Engineer: The target is a Knr4/Smi1-like domain-containing protein from Alteromonadales: MIKLLPTEYKEYLEFTKIYYGETSLDNADYFDLEPLHSIQELNDDIKINEYVPGFIAFASNGGGEIYAFNPAGEIFLLPLIGMANDTAIKVADSWQHFLNHVVST

The starting nanobody, numbered sequentially, is: QVQLQESGGGLVQAGGSLRLSCAASGSTISGRSAGWYRQAPGKEREFVAAIFRDGGTNYADSVKGRFTISRDNAKNTVYLQMNSLKPEDTAVYYCAVASTDYYPRLYWGQGTQVTVSS

Folding the sequences together gives this model.
């Protein structure tokens, strides 16, 4: 599952090791990144392939929502309760787009 | 760690109503997403209703207009008002609350049986 993460995201996390922050994005302001070694367990625990096949979760906002990449590398916010394609909200076009809007760490 | 206890289930005639309660202890549910799922025998657990941190709600299509989720933060309790009940609503109903710690997970209650007779 780690191979499904964008290379840019993995490089960011391995290089910076900055796991927390806030964004100025309209529908996403707080984030807490999951360590790479725990990505498989996270996605299995929330059963992401059952509810939104093809997505890979990588972070949470600490309030019952999770950040995930779709297959195109776009970033969505998904509710833990009622997770489905029609409850997913796109928040960024890519990891670089997301990162450009980080306003504090 | 939050602990959840459902109540209010029972046997009811089709067209009837029930109100389920989910009492939380061990931590507050204020500022957390909560919801209801159900599981009929031989079927997978399915989503019923959610109430989000901002008070917004979402419902499975099969229950829209008949079920209402609500929350009383002072009582640390989530409710599911179920109206116009149908035999296909027969299931064990589970309360769920989203974590507020570093790892996103759901905490589950033990379930309460709802049986709708025709």
């Amino acid at each position: 599952m780690i191979k499904l993460l964008p290379t840019e995201y993995k490089e960011y996390l391995e290089f910076t090791k900055i796991y927390y922050g806030e964004t100025s994005l309209d529908n996403a302001d707080y984030f807490d990144l999951e360590p790479l070694h725990s990505i498989q367990e996270l996605n299995d625990d929330i059963k992401i392939n059952e509810y939104v096949p093809g997505f890979i979760a990588f972070a949470s906002n600490g309030g019952g929502e999770i950040y995930a990449f779709n297959p195109a590398g776009e970033i969505f916010l998904l509710p833990l309760i009622g997770m489905a394609n029609d409850t997913a909200i796109k928040v960024a076009d890519s990891w670089q787009h997301f990162l450009n809007h980080v306003v504090s760490t | 760690q939050v602990q959840l206890q459902e109540s209010g289930g029972g046997l009811v005639q089709a067209g009837g109503s029930l109100r389920l309660s989910c009492a939380a202890s061990g931590s507050t549910i204020s500022g957390r997403s909560a919801g209801w799922y159900r599981q009929a025998p031989g079927k997978e657990r399915e989503f019923v209703a959610a109430i989000f941190r901002d008070g917004g709600t979402n419902y499975a299509d099969s229950v829209k207009g008949r079920f209402t989720i609500s929350r009383d933060n002072a009582k640390n309790t989530v409710y599911l008002q179920m109206n116009s009940l149908k035999p296909e609503d027969t299931a064990v109903y589970y309360c769920a609350v989203a974590s507020t710690d570093y790892y996103p997970r759901l905490y589950w209650g033990q379930g309460t049986q709802v049986t709708v007779s025709s």

Analyst: All structures and binding outcomes here are computed predictions, untested by experiment.

Engineer: What does the first round, T100Y+Y103L in CDR3, do?

Analyst: The modelled interface deteriorates sharply against the start, our reference, and no reliable pose emerges. Binder Y103 originally packs against target E34, L42 and D45, hydrogen-bonding to the latter two. Leucine's side chain cannot make those bonds, though added bulk at 100 may also matter.

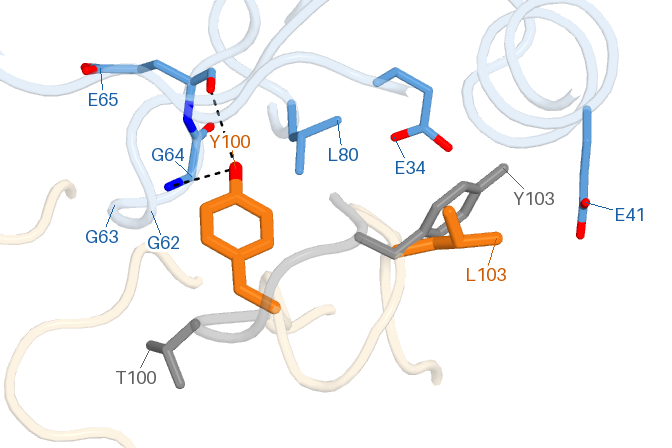
T100Y+Y103L near target E34 and G62, with old side chains gray, new ones orange and target residues blue. These views use one predicted model apiece and draw its polar contacts as dashes; the text follows the consensus of the predictions, so the two can differ.

Engineer: And Y102A+Y103F?

Analyst: That is computed to be unfavorable. Binder A102 keeps target D32 and gains a backbone hydrogen bond to S60, but loses Y20. Binder F103 has no stable contact, suggesting that tyrosine's hydroxyl helps seat the ring.

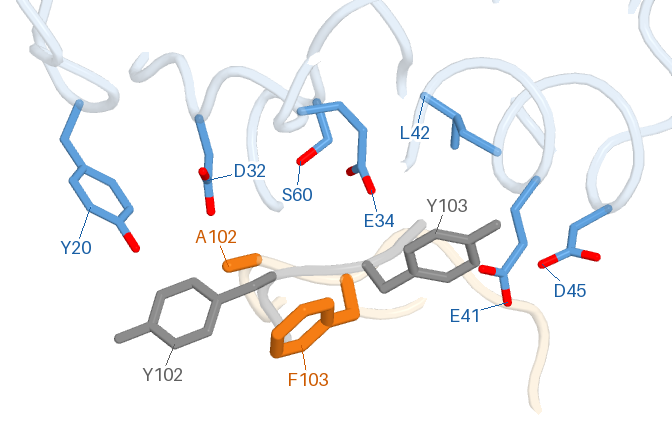
Y102A+Y103F with target Y20, D32, D45 and S60.

Engineer: How does R53Y+R105I fare?

Analyst: It is computed to be very unfavorable, with no dependable placement. In CDR2, R53 forms a salt bridge with target E65 and hydrogen-bonds to G63's backbone, while CDR3's R105 only grazes target L80. Losing the charge at 53 is the likelier cause.

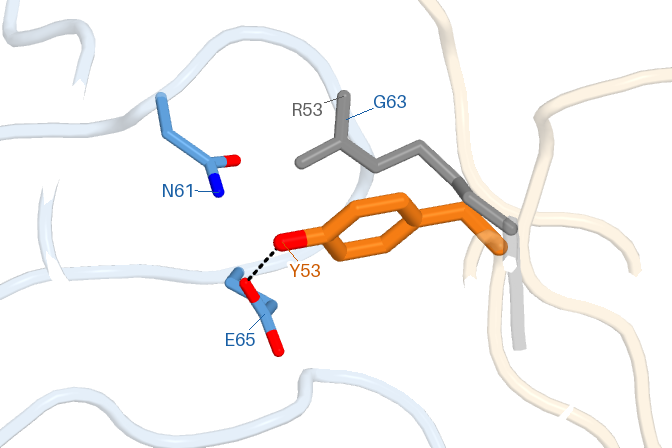
R53Y beside target N61, G63 and E65.

Engineer: What about Y102K+Y103F?

Analyst: The modelled interface deteriorates. Lysine could complement target D32, but it makes only the contacts alanine makes at 102, with no salt bridge. Binder F103 again lets go of the target helix carrying L42 and D45.

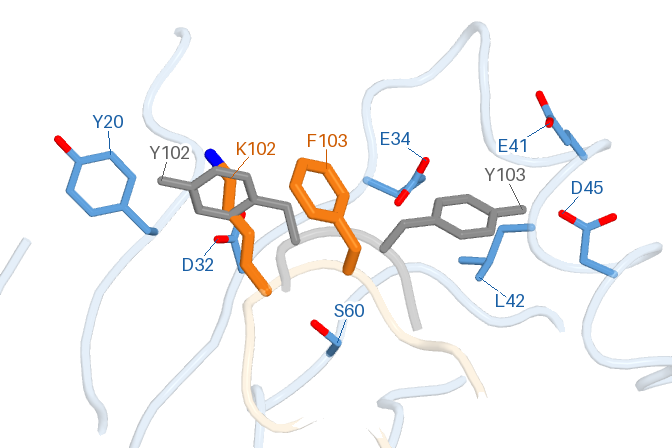
Y102K+Y103F with target D32, L42, D45 and S60.

Engineer: What comes of A34L+N58S, in CDR1 and CDR2?

Analyst: The modelled interface improves, making this the reference. Before and after, these positions only brush target I81 and T87, respectively. Binder A98 gains packing on target I81, while binder F47, Y102 and Y103 lose it on target I81, Y20 and E34, in that order. These contacts leave the gain unexplained.

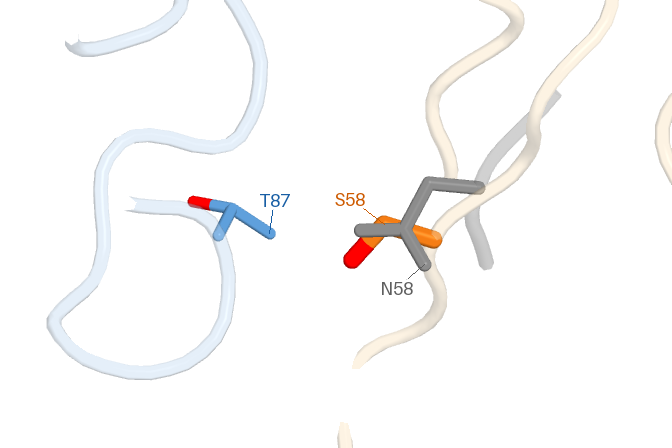
N58S next to target T87.

Engineer: On that reference, what does Y102S+Y103G do?

Analyst: It is computed to be strongly unfavorable. In the reference, binder Y102 rests on target D32, N61 and G62, with a backbone hydrogen bond to S60, and binder Y103 holds target L42 and D45. Neither replacement keeps a lasting contact, plausibly because both are too small.

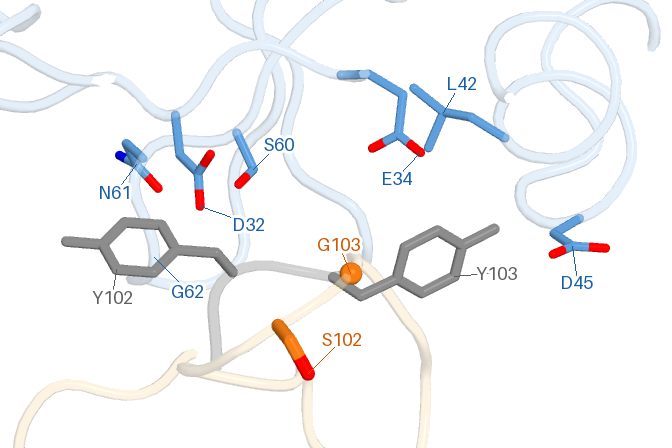
Y102S+Y103G among target D32, L42, D45 and N61.

Engineer: And D101N+L106Y, also in CDR3?

Analyst: The modelled interface deteriorates greatly. Position 101 stays peripheral, and binder Y106 retains leucine's packing on target L80 and I81, adding a hydrogen bond to L80's backbone. However, binder R53 loses its hold on target G63, so the new bond may come at a cost elsewhere.

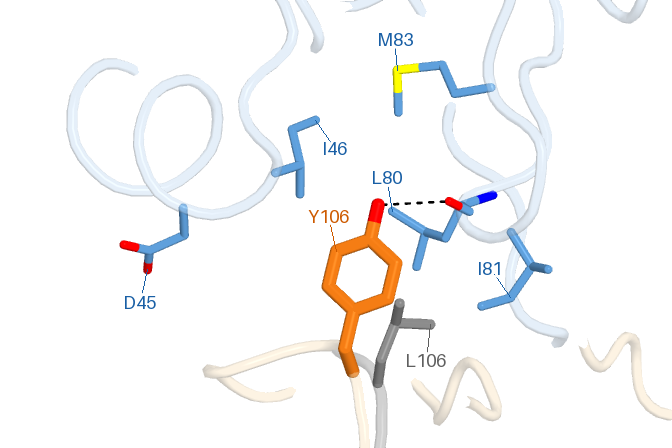
L106Y beside target L80 and I81.

Engineer: How about T100N+R105I?

Analyst: This round is computed to be unfavorable. The two CDR3 positions still only skim target G62 and L80, and binder Y103 even regains target E34. The contacts offer no clear reason.

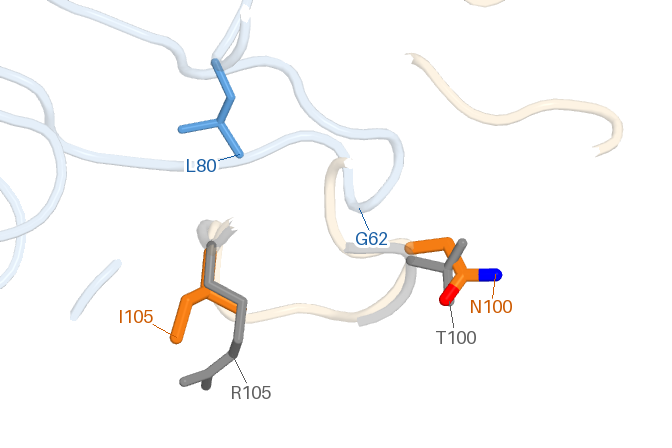
T100N+R105I near target G62 and L80.

Engineer: What happens with Y102N+Y103M?

Analyst: Here the modelled interface deteriorates. Binder N102 trades tyrosine's contacts for a hydrogen bond to target D32, and flexible M103 finds no steady partner. Framework Y37 also loses packing on target I81. A polar contact apparently cannot make up for both rings.

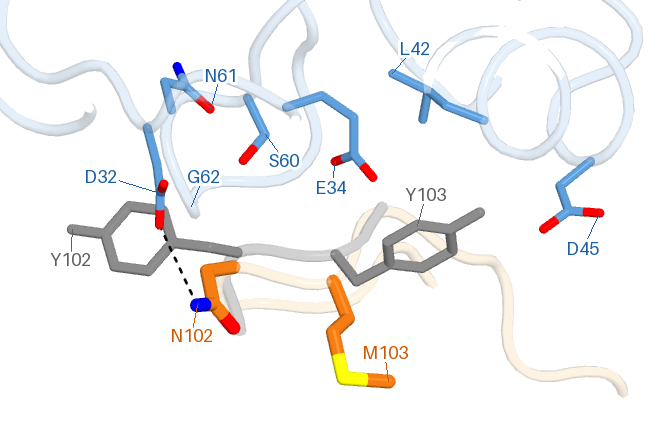
Y102N+Y103M with target D32, L42 and D45.

Engineer: And F52L+R53D in CDR2?

Analyst: These swaps are computed to be highly unfavorable, leaving no trustworthy pose. They remove the ring lying against target P79 and put an acid where arginine pairs with target E65. Charge repulsion is plausible, although neither swap is tested alone.

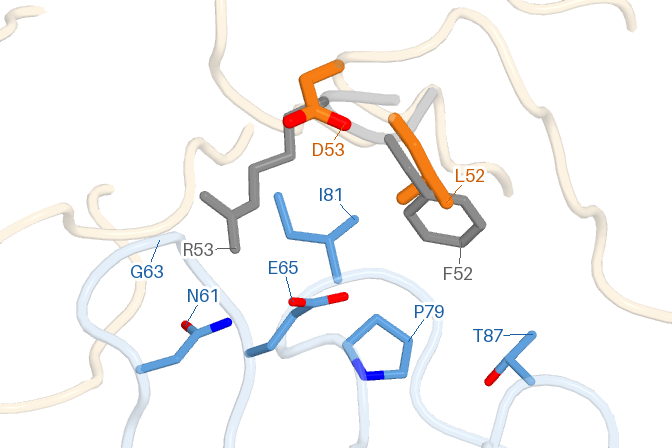
F52L+R53D near target G63, E65 and P79.

Engineer: What does S99Y+P104I do in CDR3?

Analyst: The modelled interface deteriorates severely. Binder P104 nestles among target L42, I46, S60, I66 and L80, whereas isoleucine loses I46 and I66. Position 99 shifts from grazing the target's G62–G64 loop to grazing L80, and binder Y103 loses its helix contacts. Added bulk or the loss of proline's rigidity may reshape CDR3.

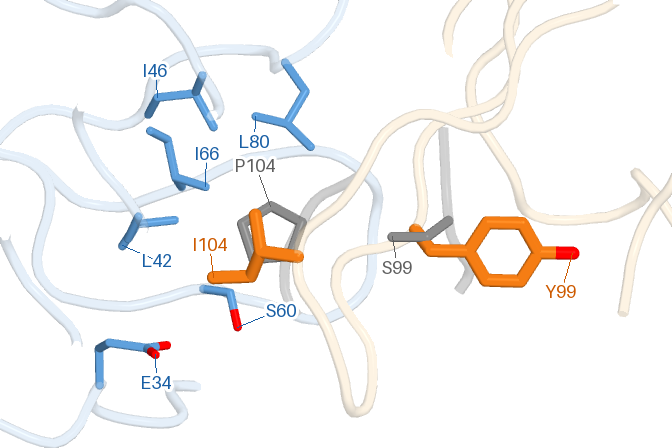
S99Y+P104I with target L42, I46, I66 and L80.

Engineer: How does S99W+Y103Q compare with the reference?

Analyst: It is computed to be very unfavorable. Binder W99 only brushes target L80, and Q103, though able to hydrogen-bond, scarcely reaches target D45. CDR1 gains bonds to the target's glycine loop, but binder R53, Y102 and P104 each lose a contact, suggesting a wider disturbance.

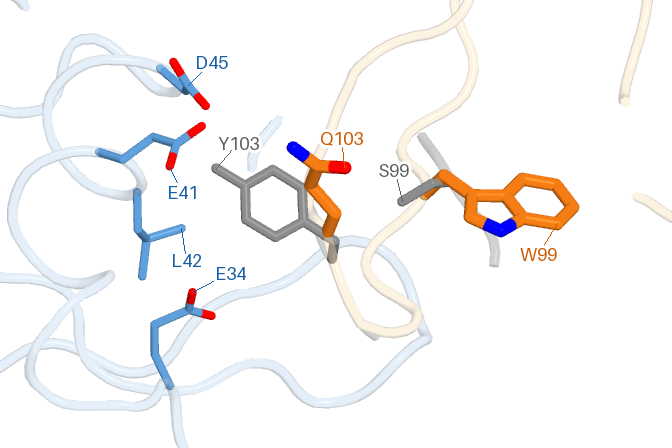
S99W+Y103Q near target E34, L42 and D45.

Engineer: What about S33L+A50W, in CDR1 and CDR2?

Analyst: The modelled interface deteriorates drastically, and the pose becomes uncertain. In the reference, binder S33 lies at the edge of target G63 and I81, and binder A50 packs against that isoleucine. There may be too little room for larger side chains.

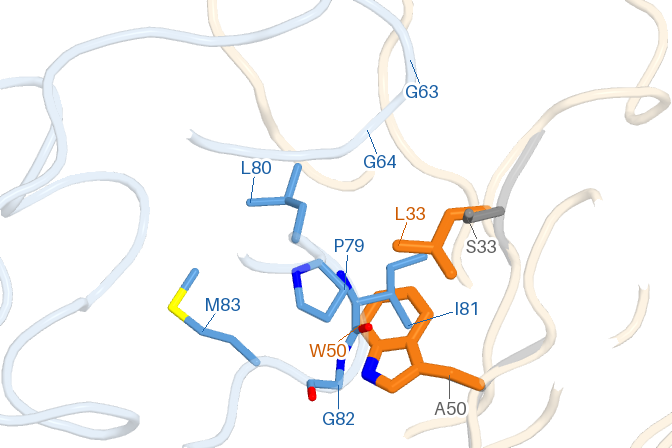
S33L+A50W laid onto the reference pose, near target G63 and I81.

Engineer: And R53Q+P104I?

Analyst: That pair is computed to be strongly unfavorable, without a convincing pose. Neutral glutamine cannot preserve the salt bridge to target E65, and proline leaves its largely hydrophobic site. P104I still yields a pose alongside S99Y, which hints that R53Q adds damage.

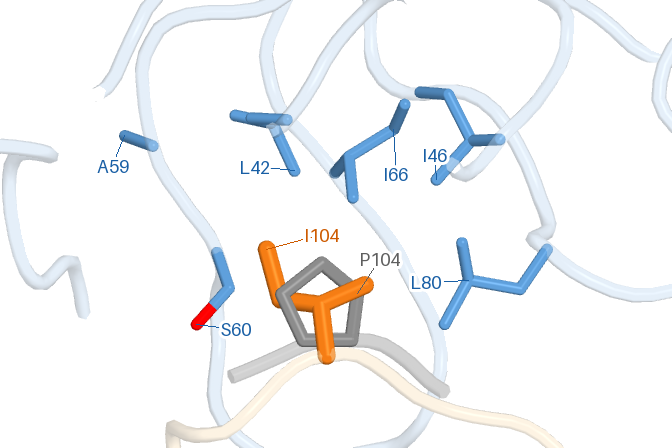
P104I among target L42, I46, I66 and L80.

Engineer: What follows from A98G+Y102K in CDR3?

Analyst: The modelled interface deteriorates steeply. Glycine gives up alanine's packing on target I81, and binder K102 retains only target D32. Despite a new backbone bond between binder S99 and target G64, binder Y103 loses its helix contacts, perhaps because the loop is looser.

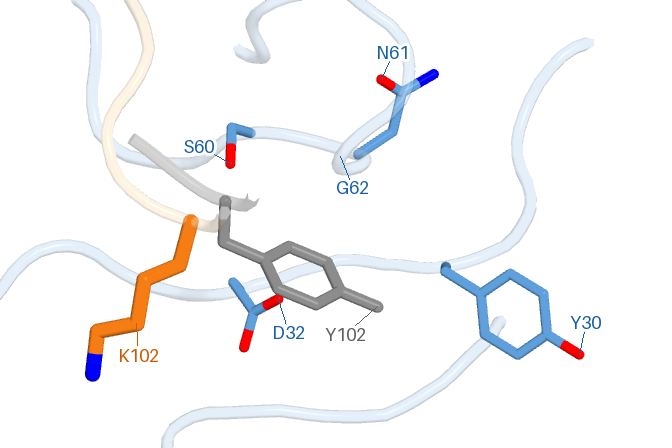
Y102K beside target D32, S60, N61 and G62.

Engineer: How does F52Y+V97I fare?

Analyst: It is computed to be favorable and becomes the reference. In CDR2, Y52 keeps the ring on target P79 and adds a hydrogen bond to I81's backbone, while framework F47 regains packing on that isoleucine. CDR3 position 97 only grazes target I81 either way. The new hydroxyl is a plausible explanation, but the swaps are never separated.

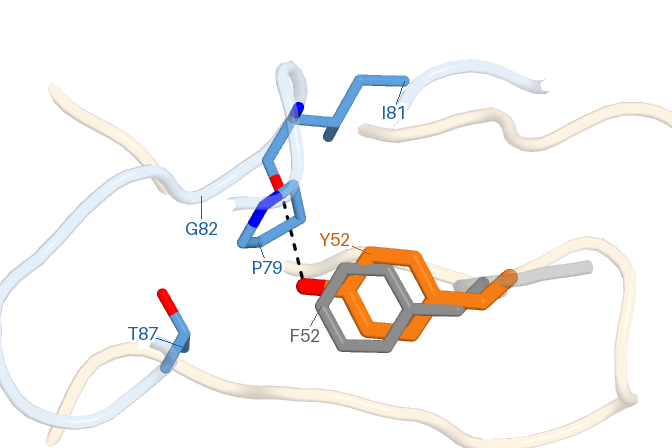
F52Y with target P79, I81 and G82.

Engineer: Which design is best overall?

Analyst: The one carrying A34L+F52Y+N58S+V97I, whose modelled interface improves greatly over the start and is confidently predicted: QVQLQESGGGLVQAGGSLRLSCAASGSTISGRSLGWYRQAPGKEREFVAAIYRDGGTSYADSVKGRFTISRDNAKNTVYLQMNSLKPEDTAVYYCAIASTDYYPRLYWGQGTQVTVSS

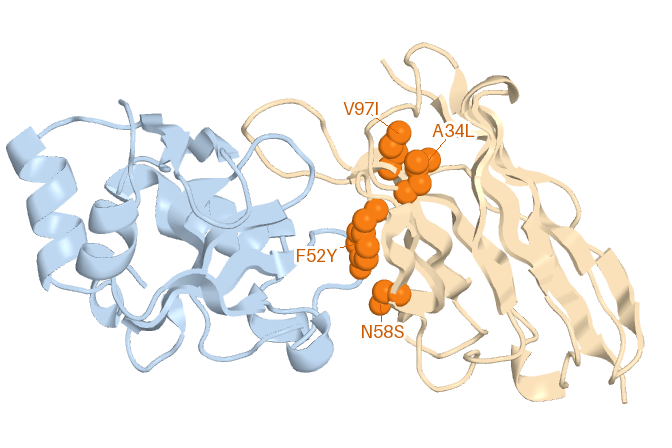
The final complex, with the target pale blue, the binder pale orange and side chains changed from the start as orange spheres.

Engineer: What does this target want from a binder?

Analyst: The predictions favor hydrophobic cover over the target's P79–G82 stretch, supplied by binder Y37, F47, A50, Y52 and L106, with the tyrosines also hydrogen-bonding to its backbone. They favor arginine at binder 53, facing target E65 and G63. In CDR3, they favor tyrosine at 102 against target D32, tyrosine at 103 bonded to target D45, and proline at 104 among target L42, I66 and L80.

Because swaps come in pairs, individual preferences remain inferences. Still, the predictions argue against removing the positive charge at 53, replacing the rings at 102–104, or putting large aromatics at 50 or 99. They favor modest changes that keep those anchors in place.